# Fitting a minibinder to an Actinomycetes ester cyclase

A tyrosine sits on a helix of the target, an ester cyclase from an Actinomycetes bacterium, within a mostly greasy patch bordered by glutamates. A 67-residue minibinder is modelled against this patch. The structures and binding changes described here all come from computation, with nothing measured.

Target sequence: MRQMVLKVGVATLAAVVLHRLRRRHRGGHEDVVRAYFDAWSDGDGEAMRDLVSDDYQAHVHMLEGTEERDADELISVVGSHAEAFSEVDYELHEVISHNGCVAVRATMHASHEETGRDGEIDGIAILRFDGDRIAEEWSSWDYLGLAGQLGLVESA

Starting binder: MPAILTREEIRALLDSGLLDDLFGEYPDDSSDESERELVRAARPLFRFFQSFGFSRKQFVRFLRANA

Co-folded model of the target and the binder:
Amino acid sequence: MRQMVLKVGVATLAAVVLHRLRRRHRGGHEDVVRAYFDAWSDGDGEAMRDLVSDDYQAHVHMLEGTEERDADELISVVGSHAEAFSEVDYELHEVISHNGCVAVRATMHASHEETGRDGEIDGIAILRFDGDRIAEEWSSWDYLGLAGQLGLVESA
Amino acid sequence: MPAILTREEIRALLDSGLLDDLFGEYPDDSSDESERELVRAARPLFRFFQSFGFSRKQFVRFLRANA
């Protein structure tokens, strides 16, 4: 009885510790994802550098195929994006964590400096983590829809 | 009001060899006014895609998909 009680107590403690570790990792990844989109909103390339791994790779899905982007290219685009858009706000709708990946459905709201128009772009991203850093990303955004809203192309 | 780039104008950019003029850093001073107007109308769209980090090759792919 005493040995059985000790075994049950140890197993329960291990289950509690494992559950807390899983919750901590899941919450940590979602916090990094929110910081990732905040870095886009703020044009903060230094913050973005700290959020992604050195071997970060993005796969940006376009109608004709997928384009790849490394960490240096990501940082450059964060700067270009911040020069072209102001009042940038990424609204995260679903944030779903599973097996070291986070899936996000989001809407960016922004003012476009060159056209003087406001617009929004919808998208989905899957972000794969290596430790506490984003190592890989797959994304698809409605670039044509935004271009239409801004008057840059004829709307369908 | 900014210029609206139509599907017909996108197709003309792809077919006409004007992409090099579009990607150039200096003003296009060719004698053909319709070509100059087309390049001028397309530059804001090109800068829009540059702001998302798309290369010239990626921009051409987008144009082709939407022509």

That tyrosine is the target's Tyr143. The binder's third helix lays Phe48 and Phe52 into the surrounding patch, its fourth helix runs past target Met62 and Glu64, and its N-terminal loop lies along target Val153 and Glu154. Every swap is in the binder, and each mutant is compared with the parent sequence, meaning the best design so far.

## 1. P44A

The binder with P44A should bind the target about as avidly as the parent sequence. Pro44, in the third helix, rests against target Glu114, whereas alanine only grazes Glu114 and Leu152. The proline's contact appears to be worth little. The swap is not kept.

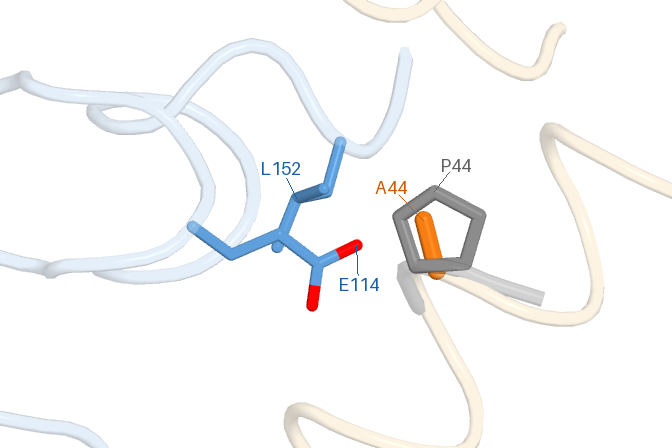
P44A beside target Glu114 and Leu152, with the old side chain gray, the new one orange and target residues blue. These views use one predicted model apiece and draw its polar contacts as dashes; some don't hold up in repeat predictions, and the text doesn't count them.

## 2. L45G, S51Q, Q58F, R61K

In this mutant, the interaction is predicted to be greatly weakened. In the third helix, glycine gives up Leu45's packing against target Leu152 and Val153. Gln51 reaches target Ala84 and His112, but Ser51's backbone hydrogen bond to target His81 is gone. In the fourth helix, Phe58 adds contact with target Gly65, while Lys61 nearly lets go of target Glu64.

Glycine removes a hydrophobic surface and tends to destabilize helices, making L45G a plausible cause, though the four swaps cannot be separated. The parent stays.

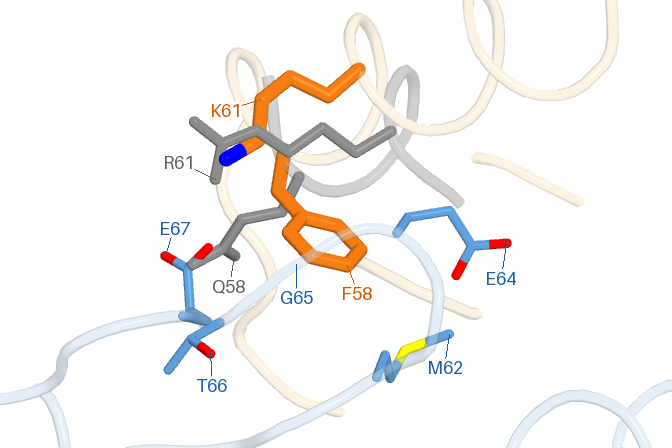
Q58F and R61K near target Met62, Glu64, Gly65, Thr66 and Glu67.

## 3. G53W

Incorporating G53W is expected to leave affinity essentially unaltered. Gly53, in the loop after the third helix, only brushes target Arg69 and Val77. Tryptophan lies against target Ser76 and Val77, and new hydrogen bonds appear elsewhere. There is evidently room for a large ring, but added contact need not improve a design. The swap is dropped.

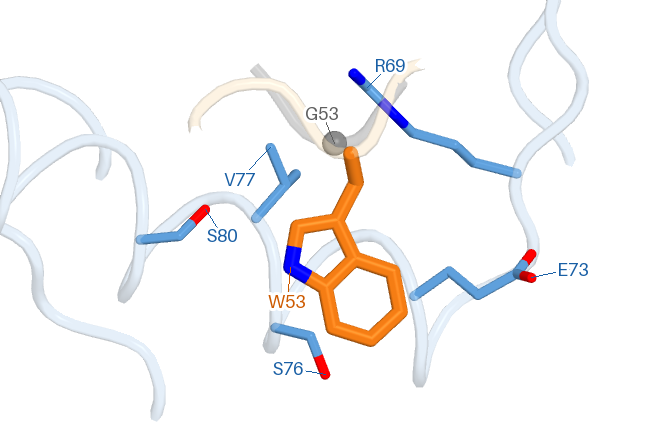
G53W with target Arg69, Glu73, Ser76, Val77 and Ser80.

## 4. L45M

The binder bearing L45M is predicted to stick about as well as the parent sequence. Leucine touches target Leu152 and Val153, and methionine keeps Val153. Another hydrophobic side chain of similar size seems sufficient here. Leu45 remains.

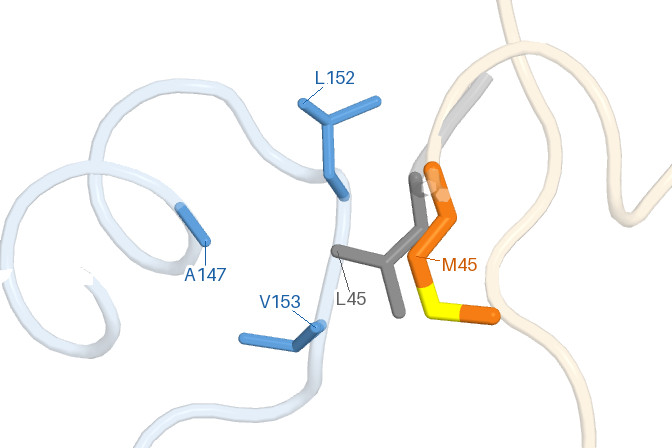
L45M next to target Ala147, Leu152 and Val153.

## 5. R47Y, G53F

Compared with the parent sequence, R47Y with G53F produces far looser predicted binding. The mutant cannot be placed on the target with confidence, so its contacts are unknown. In the parent, Arg47 on the third helix forms a salt bridge with target Glu114, which uncharged tyrosine cannot reproduce. Since position 53 tolerates the larger tryptophan, suspicion falls on the lost arginine, although R47Y is not tested alone. Neither swap is kept.

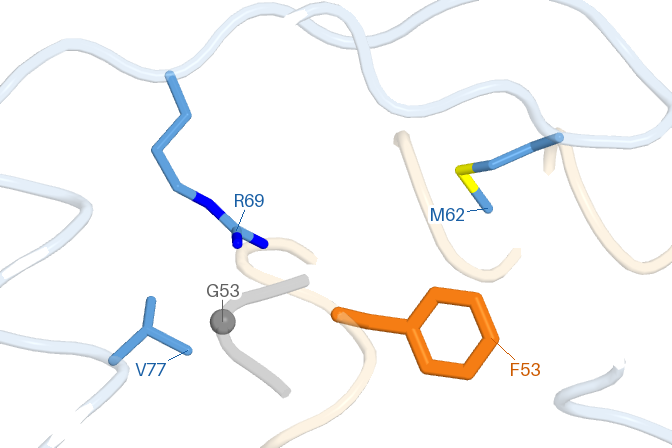
G53F, with the mutant laid onto the parent's pose, near target Met62, Arg69 and Val77.

## 6. I4T, Q58L

In our computational screen, I4T with Q58L is predicted to strengthen binding. Ile4 packs against target Val153 and Glu154. Threonine keeps both and adds a hydrogen bond to the backbone of target Gly151, something isoleucine's side chain cannot do. Leu58 retains glutamine's contacts with target Met62 and Glu67 and extends to Glu64 and Gly65, plausibly because its nonpolar branches suit the methionine and the carbon stems of the glutamates.

Either swap or both could be responsible. This mutant becomes the parent sequence.

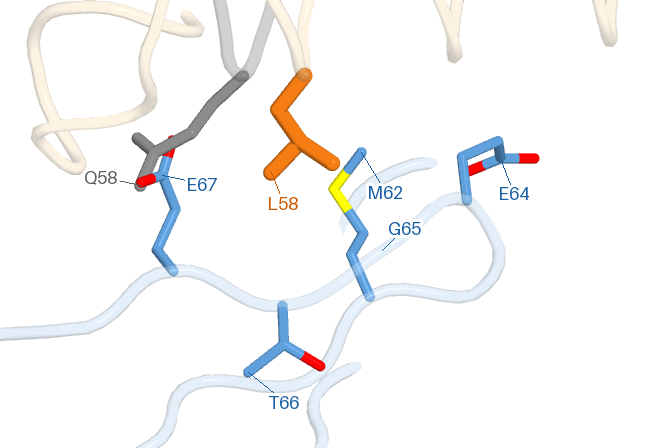
Q58L among target Met62, Glu64, Gly65, Thr66 and Glu67.

## 7. L5A, F49G, L58H, R61K

The binder with these swaps should bind much less avidly than the parent sequence. Ala5 preserves Leu5's backbone hydrogen bonds with target Leu152 and Glu154, which do not use the side chain. Glycine in the third helix removes Phe49's contact with target Met62. His58 hydrogen-bonds to target Glu67 but leaves Glu64 and Gly65, and Lys61 loses arginine's hydrogen bond to the Glu64 backbone.

As in mutant 2, a helical glycine and R61K arrive together, so the blame cannot be assigned. The parent stays.

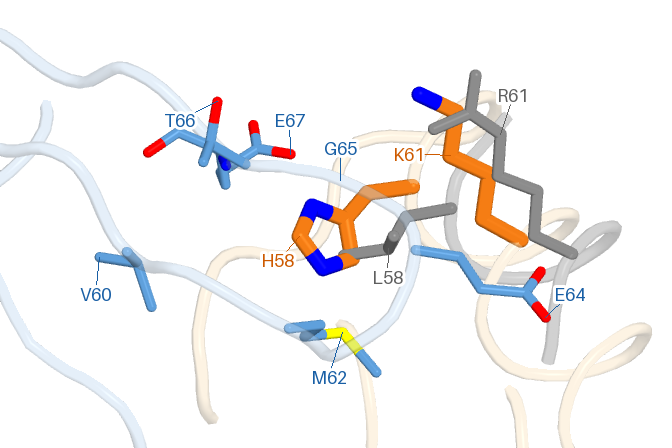
L58H and R61K with target Val60, Met62 and Glu64 through Glu67.

## 8. A3L, L5M, F52W, F62I

In this mutant, the modelled interaction is preserved. Leu3, like alanine, hardly meets the target, and Met5 keeps the backbone pairing. Trp52 holds most of phenylalanine's contacts, including target His81, Phe85 and Tyr143, but loses Leu146. Ile62 stays on target Leu144, trading Val153 for Met62 and Glu64. These positions seem to accept other hydrophobic shapes, at least in combination. None of the swaps is carried forward.

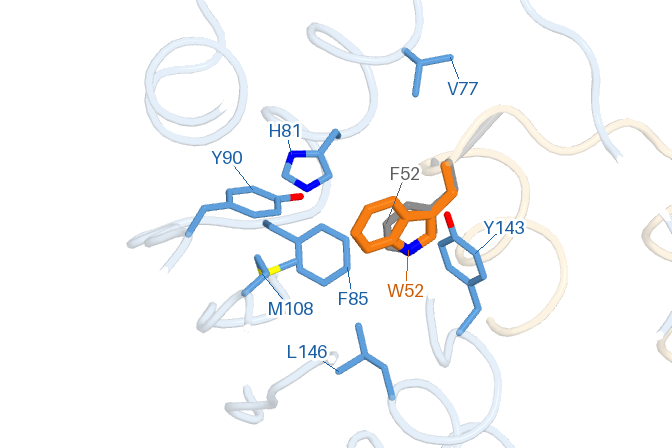
F52W amid target Val77, His81, Phe85, Tyr90, Met108, Tyr143 and Leu146.

## 9. P2I, F54M

Incorporating P2I and F54M is expected to make little difference to affinity. Ile2 leaves proline's place against target Glu114 and Thr115, and the N-terminal loop loses hydrogen bonds to target Gly151 and Leu152. In the loop between the third and fourth helices, Phe54 touches target Val60, Met62, Glu67 and Tyr143. Methionine keeps Met62 and picks up Leu63, while binder Phe49 gains target Leu63 and Tyr143. Gains and losses may cancel, and the parent is unchanged.

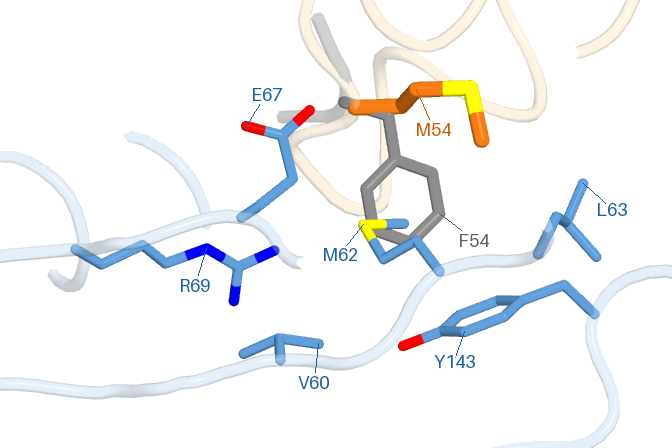
F54M with target Val60, Met62, Leu63, Glu67, Arg69 and Tyr143.

## 10. P2I, A3K, P44A, K57E

Bearing these swaps, the binder is predicted to stick better than the parent sequence. Ile2 now keeps contact with target Glu114, Lys3 and Ala44 only skim the surface, and position 57 in the fourth helix makes no lasting contact before or after. Binder Leu45 gains packing on target Leu152, while some contacts elsewhere disappear.

The contacts do not explain the improvement, and P44A alone made no difference earlier. All four swaps enter the parent sequence.

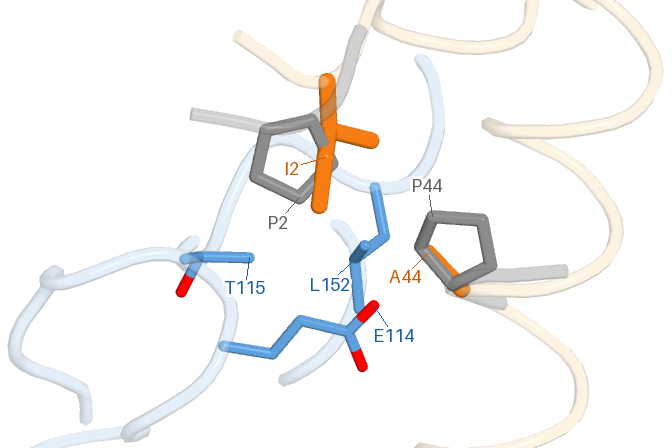
P2I and P44A near target Glu114, Thr115 and Leu152.

## 11. F54V

Relative to the parent sequence, F54V produces roughly equivalent predicted binding. Valine keeps target Met62 and exchanges Tyr143 for Leu63, while binder Phe49 takes up both Leu63 and Tyr143. Position 54 appears not to need a ring, perhaps because Phe49 can cover the tyrosine. The swap is not kept.

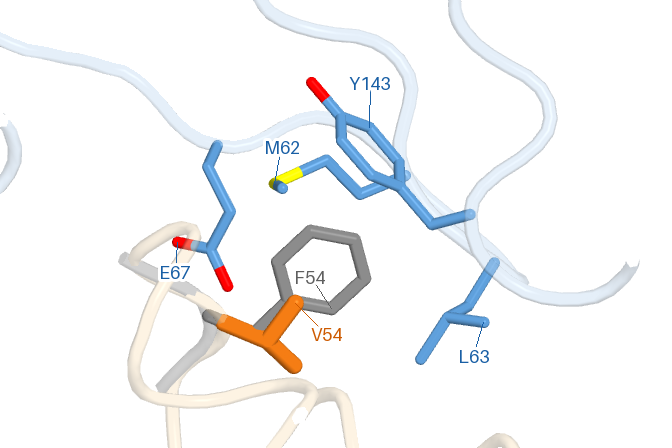
F54V beside target Met62, Leu63, Glu67 and Tyr143.

## 12. T4W, F48M

The screen predicts that T4W with F48M weakens binding sharply. Trp4 spreads onto target Gly148 and Ser155 but loses threonine's hydrogen bond to Gly151, and binder Leu5 loses its backbone pairing with target Leu152. Met48 keeps phenylalanine's partners, target Phe85, Leu146, Ala147, Leu150 and Leu152, and adds His112.

A bulky tryptophan may disturb the N-terminal loop, though mutant 9 loses the same bonds without a net penalty, and a flexible methionine may also fill the patch less well. The parent stays.

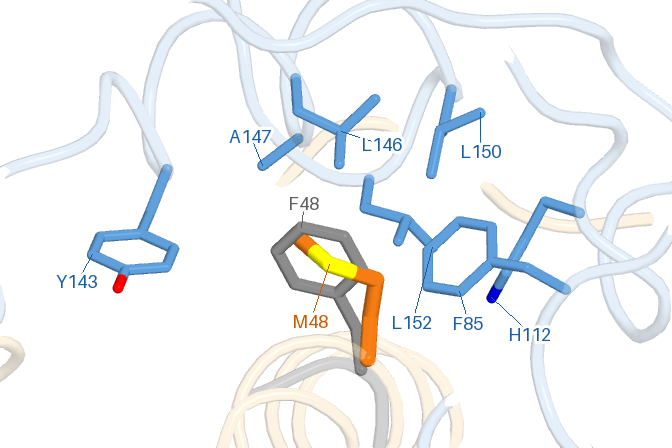
F48M amid target Phe85, His112, Tyr143, Leu146, Ala147, Leu150 and Leu152.

## 13. F48L, G53D

With F48L and G53D, the binder should bind about as avidly as the parent sequence. Leu48 loses target Leu146 but holds the rest of phenylalanine's hydrophobic partners. Asp53 settles against target Val77, which glycine barely reaches. Aromaticity therefore seems dispensable at 48, at least in this pairing. Neither swap is adopted.

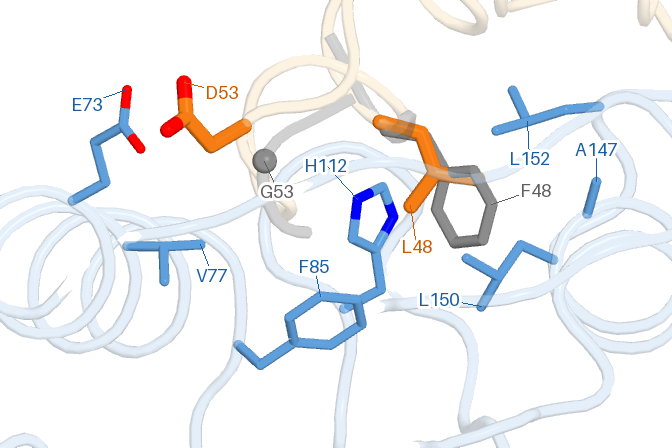
F48L and G53D with target Glu73, Val77, Phe85, His112, Ala147, Leu150 and Leu152.

## 14. I2L, T6I, F49I, F52Y

In this mutant, the predicted interaction is severely weakened, and no trustworthy bound arrangement emerges. In the parent, Ile2 touches target Glu114, Thr6 touches target Glu154, and Phe49 brushes target Tyr143. Phe52 sits among target His81, Phe85, Tyr143 and Leu146.

Tyrosine could push a hydroxyl into that largely nonpolar spot, and beta-branched Ile49 could strain the helix. Both ideas are conjecture, and the parent stays.

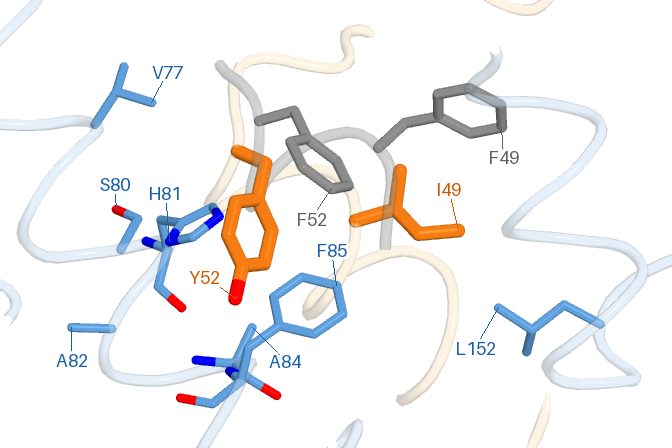
F52Y and F49I, with the mutant laid onto the parent's pose, near target Val77, Ser80, His81, Ala82, Ala84, Phe85 and Leu152.

## 15. F54M

Incorporating F54M is expected to boost affinity. Methionine keeps target Met62 and trades Tyr143 for Leu63. Binder Phe49 gains target Leu63 and Tyr143, and binder Leu58 gains target Glu64.

Valine produces much the same rearrangement without benefit, so methionine's longer, flexible chain may simply fit better. Background seems to matter too, since F54M with P2I brings no gain in mutant 9. This swap joins the parent sequence.

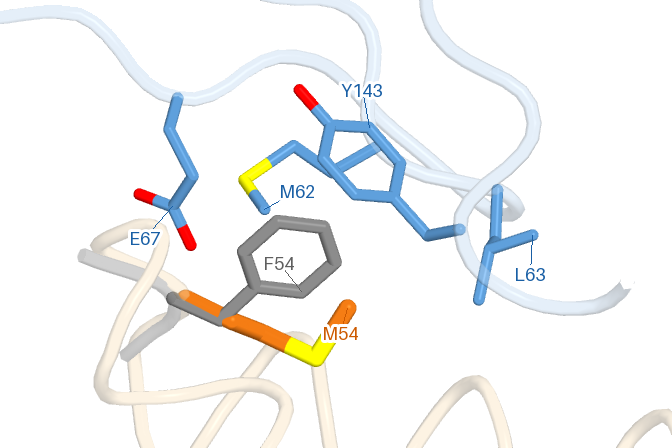
F54M against target Met62, Leu63, Glu67 and Tyr143.

## 16. D20E

The binder bearing D20E is predicted to stick as well as the parent sequence. Position 20, in the second helix, makes no lasting target contact with either residue, and the swap conserves charge. Asp20 remains.

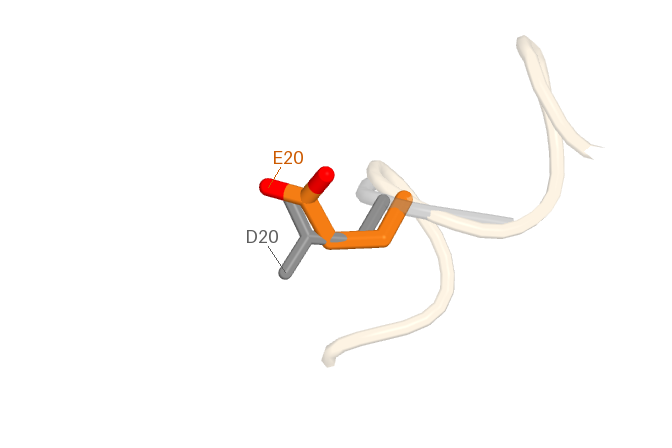
D20E, with no target residue close enough to be drawn.

## 17. K3R, D20E, G24N, L58A

Against the parent sequence, these swaps produce much looser predicted binding. Arg3 grazes the target as lysine does, while Glu20 and loop residue Asn24 stay off the interface. Ala58 gives up leucine's packing across target Met62, Glu64, Gly65 and Glu67, only just reaching Glu67. Binder Arg61 trades its hydrogen bond to the target Glu64 backbone for a salt bridge with Glu67.

D20E is neutral alone, and L58A is the likeliest cause, although replacing a loop glycine could affect the fold. The parent stays.

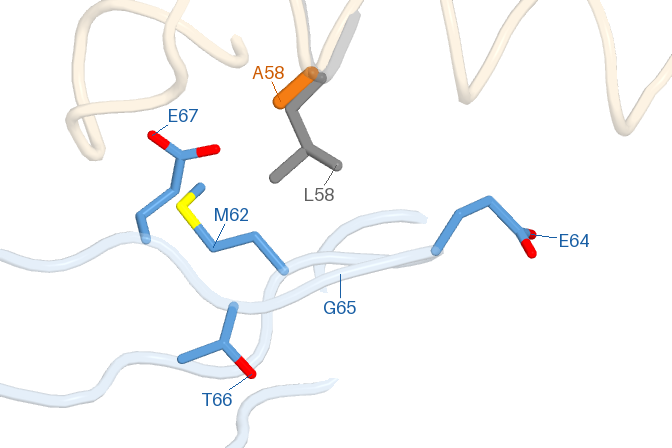
L58A facing target Met62, Glu64, Gly65, Thr66 and Glu67.

## The resulting design

Mutant 15 is the best overall, carrying P2I, A3K, I4T, P44A, F54M, K57E and Q58L. It is predicted to bind far better than the starting binder, with a confidently modelled interface.

Final binder: MIKTLTREEIRALLDSGLLDDLFGEYPDDSSDESERELVRAARALFRFFQSFGMSRELFVRFLRANA

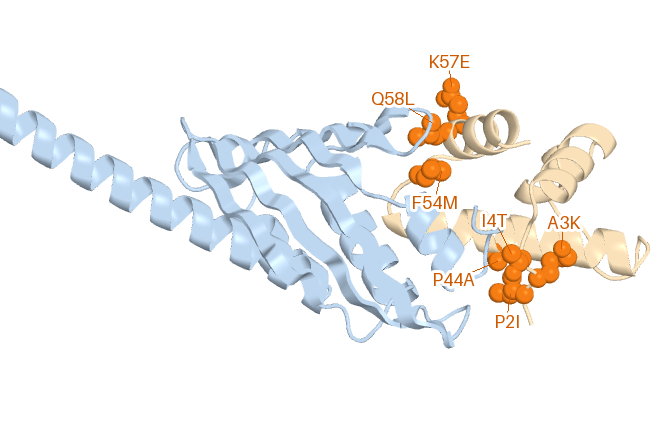
The whole final complex, with the target pale blue, the binder pale orange and side chains that differ from the start as orange spheres.

## What this target wants

The predictions favor large hydrophobic side chains at binder positions 48 and 52, covering target Phe85, Tyr143, Leu146 and Leu150. Phenylalanine serves at both, with Leu48 and Trp52 tolerated in combinations. Leucine or methionine suits 45, against target Val153. Binder Phe49, Met54, Leu58 and Phe62 cover a second area around target Met62 and Leu63, and Met54 is the only swap shown to help by itself.

At the edges, the predictions favor keeping binder Thr4 and the backbone of residue 5 bonded to the target's Gly151 to Glu154 stretch, Arg47 paired with target Glu114, and Arg61 on target Glu64. Positions 20, 44 and 53 appear more forgiving.

The changes to treat warily are glycine in the third helix, loss of either arginine, replacement of Leu58, tryptophan at 4, methionine at 48, isoleucine at 49 and tyrosine at 52. Each appears only alongside other swaps in mutants predicted to bind far worse, so each is a suspect rather than a proven cause.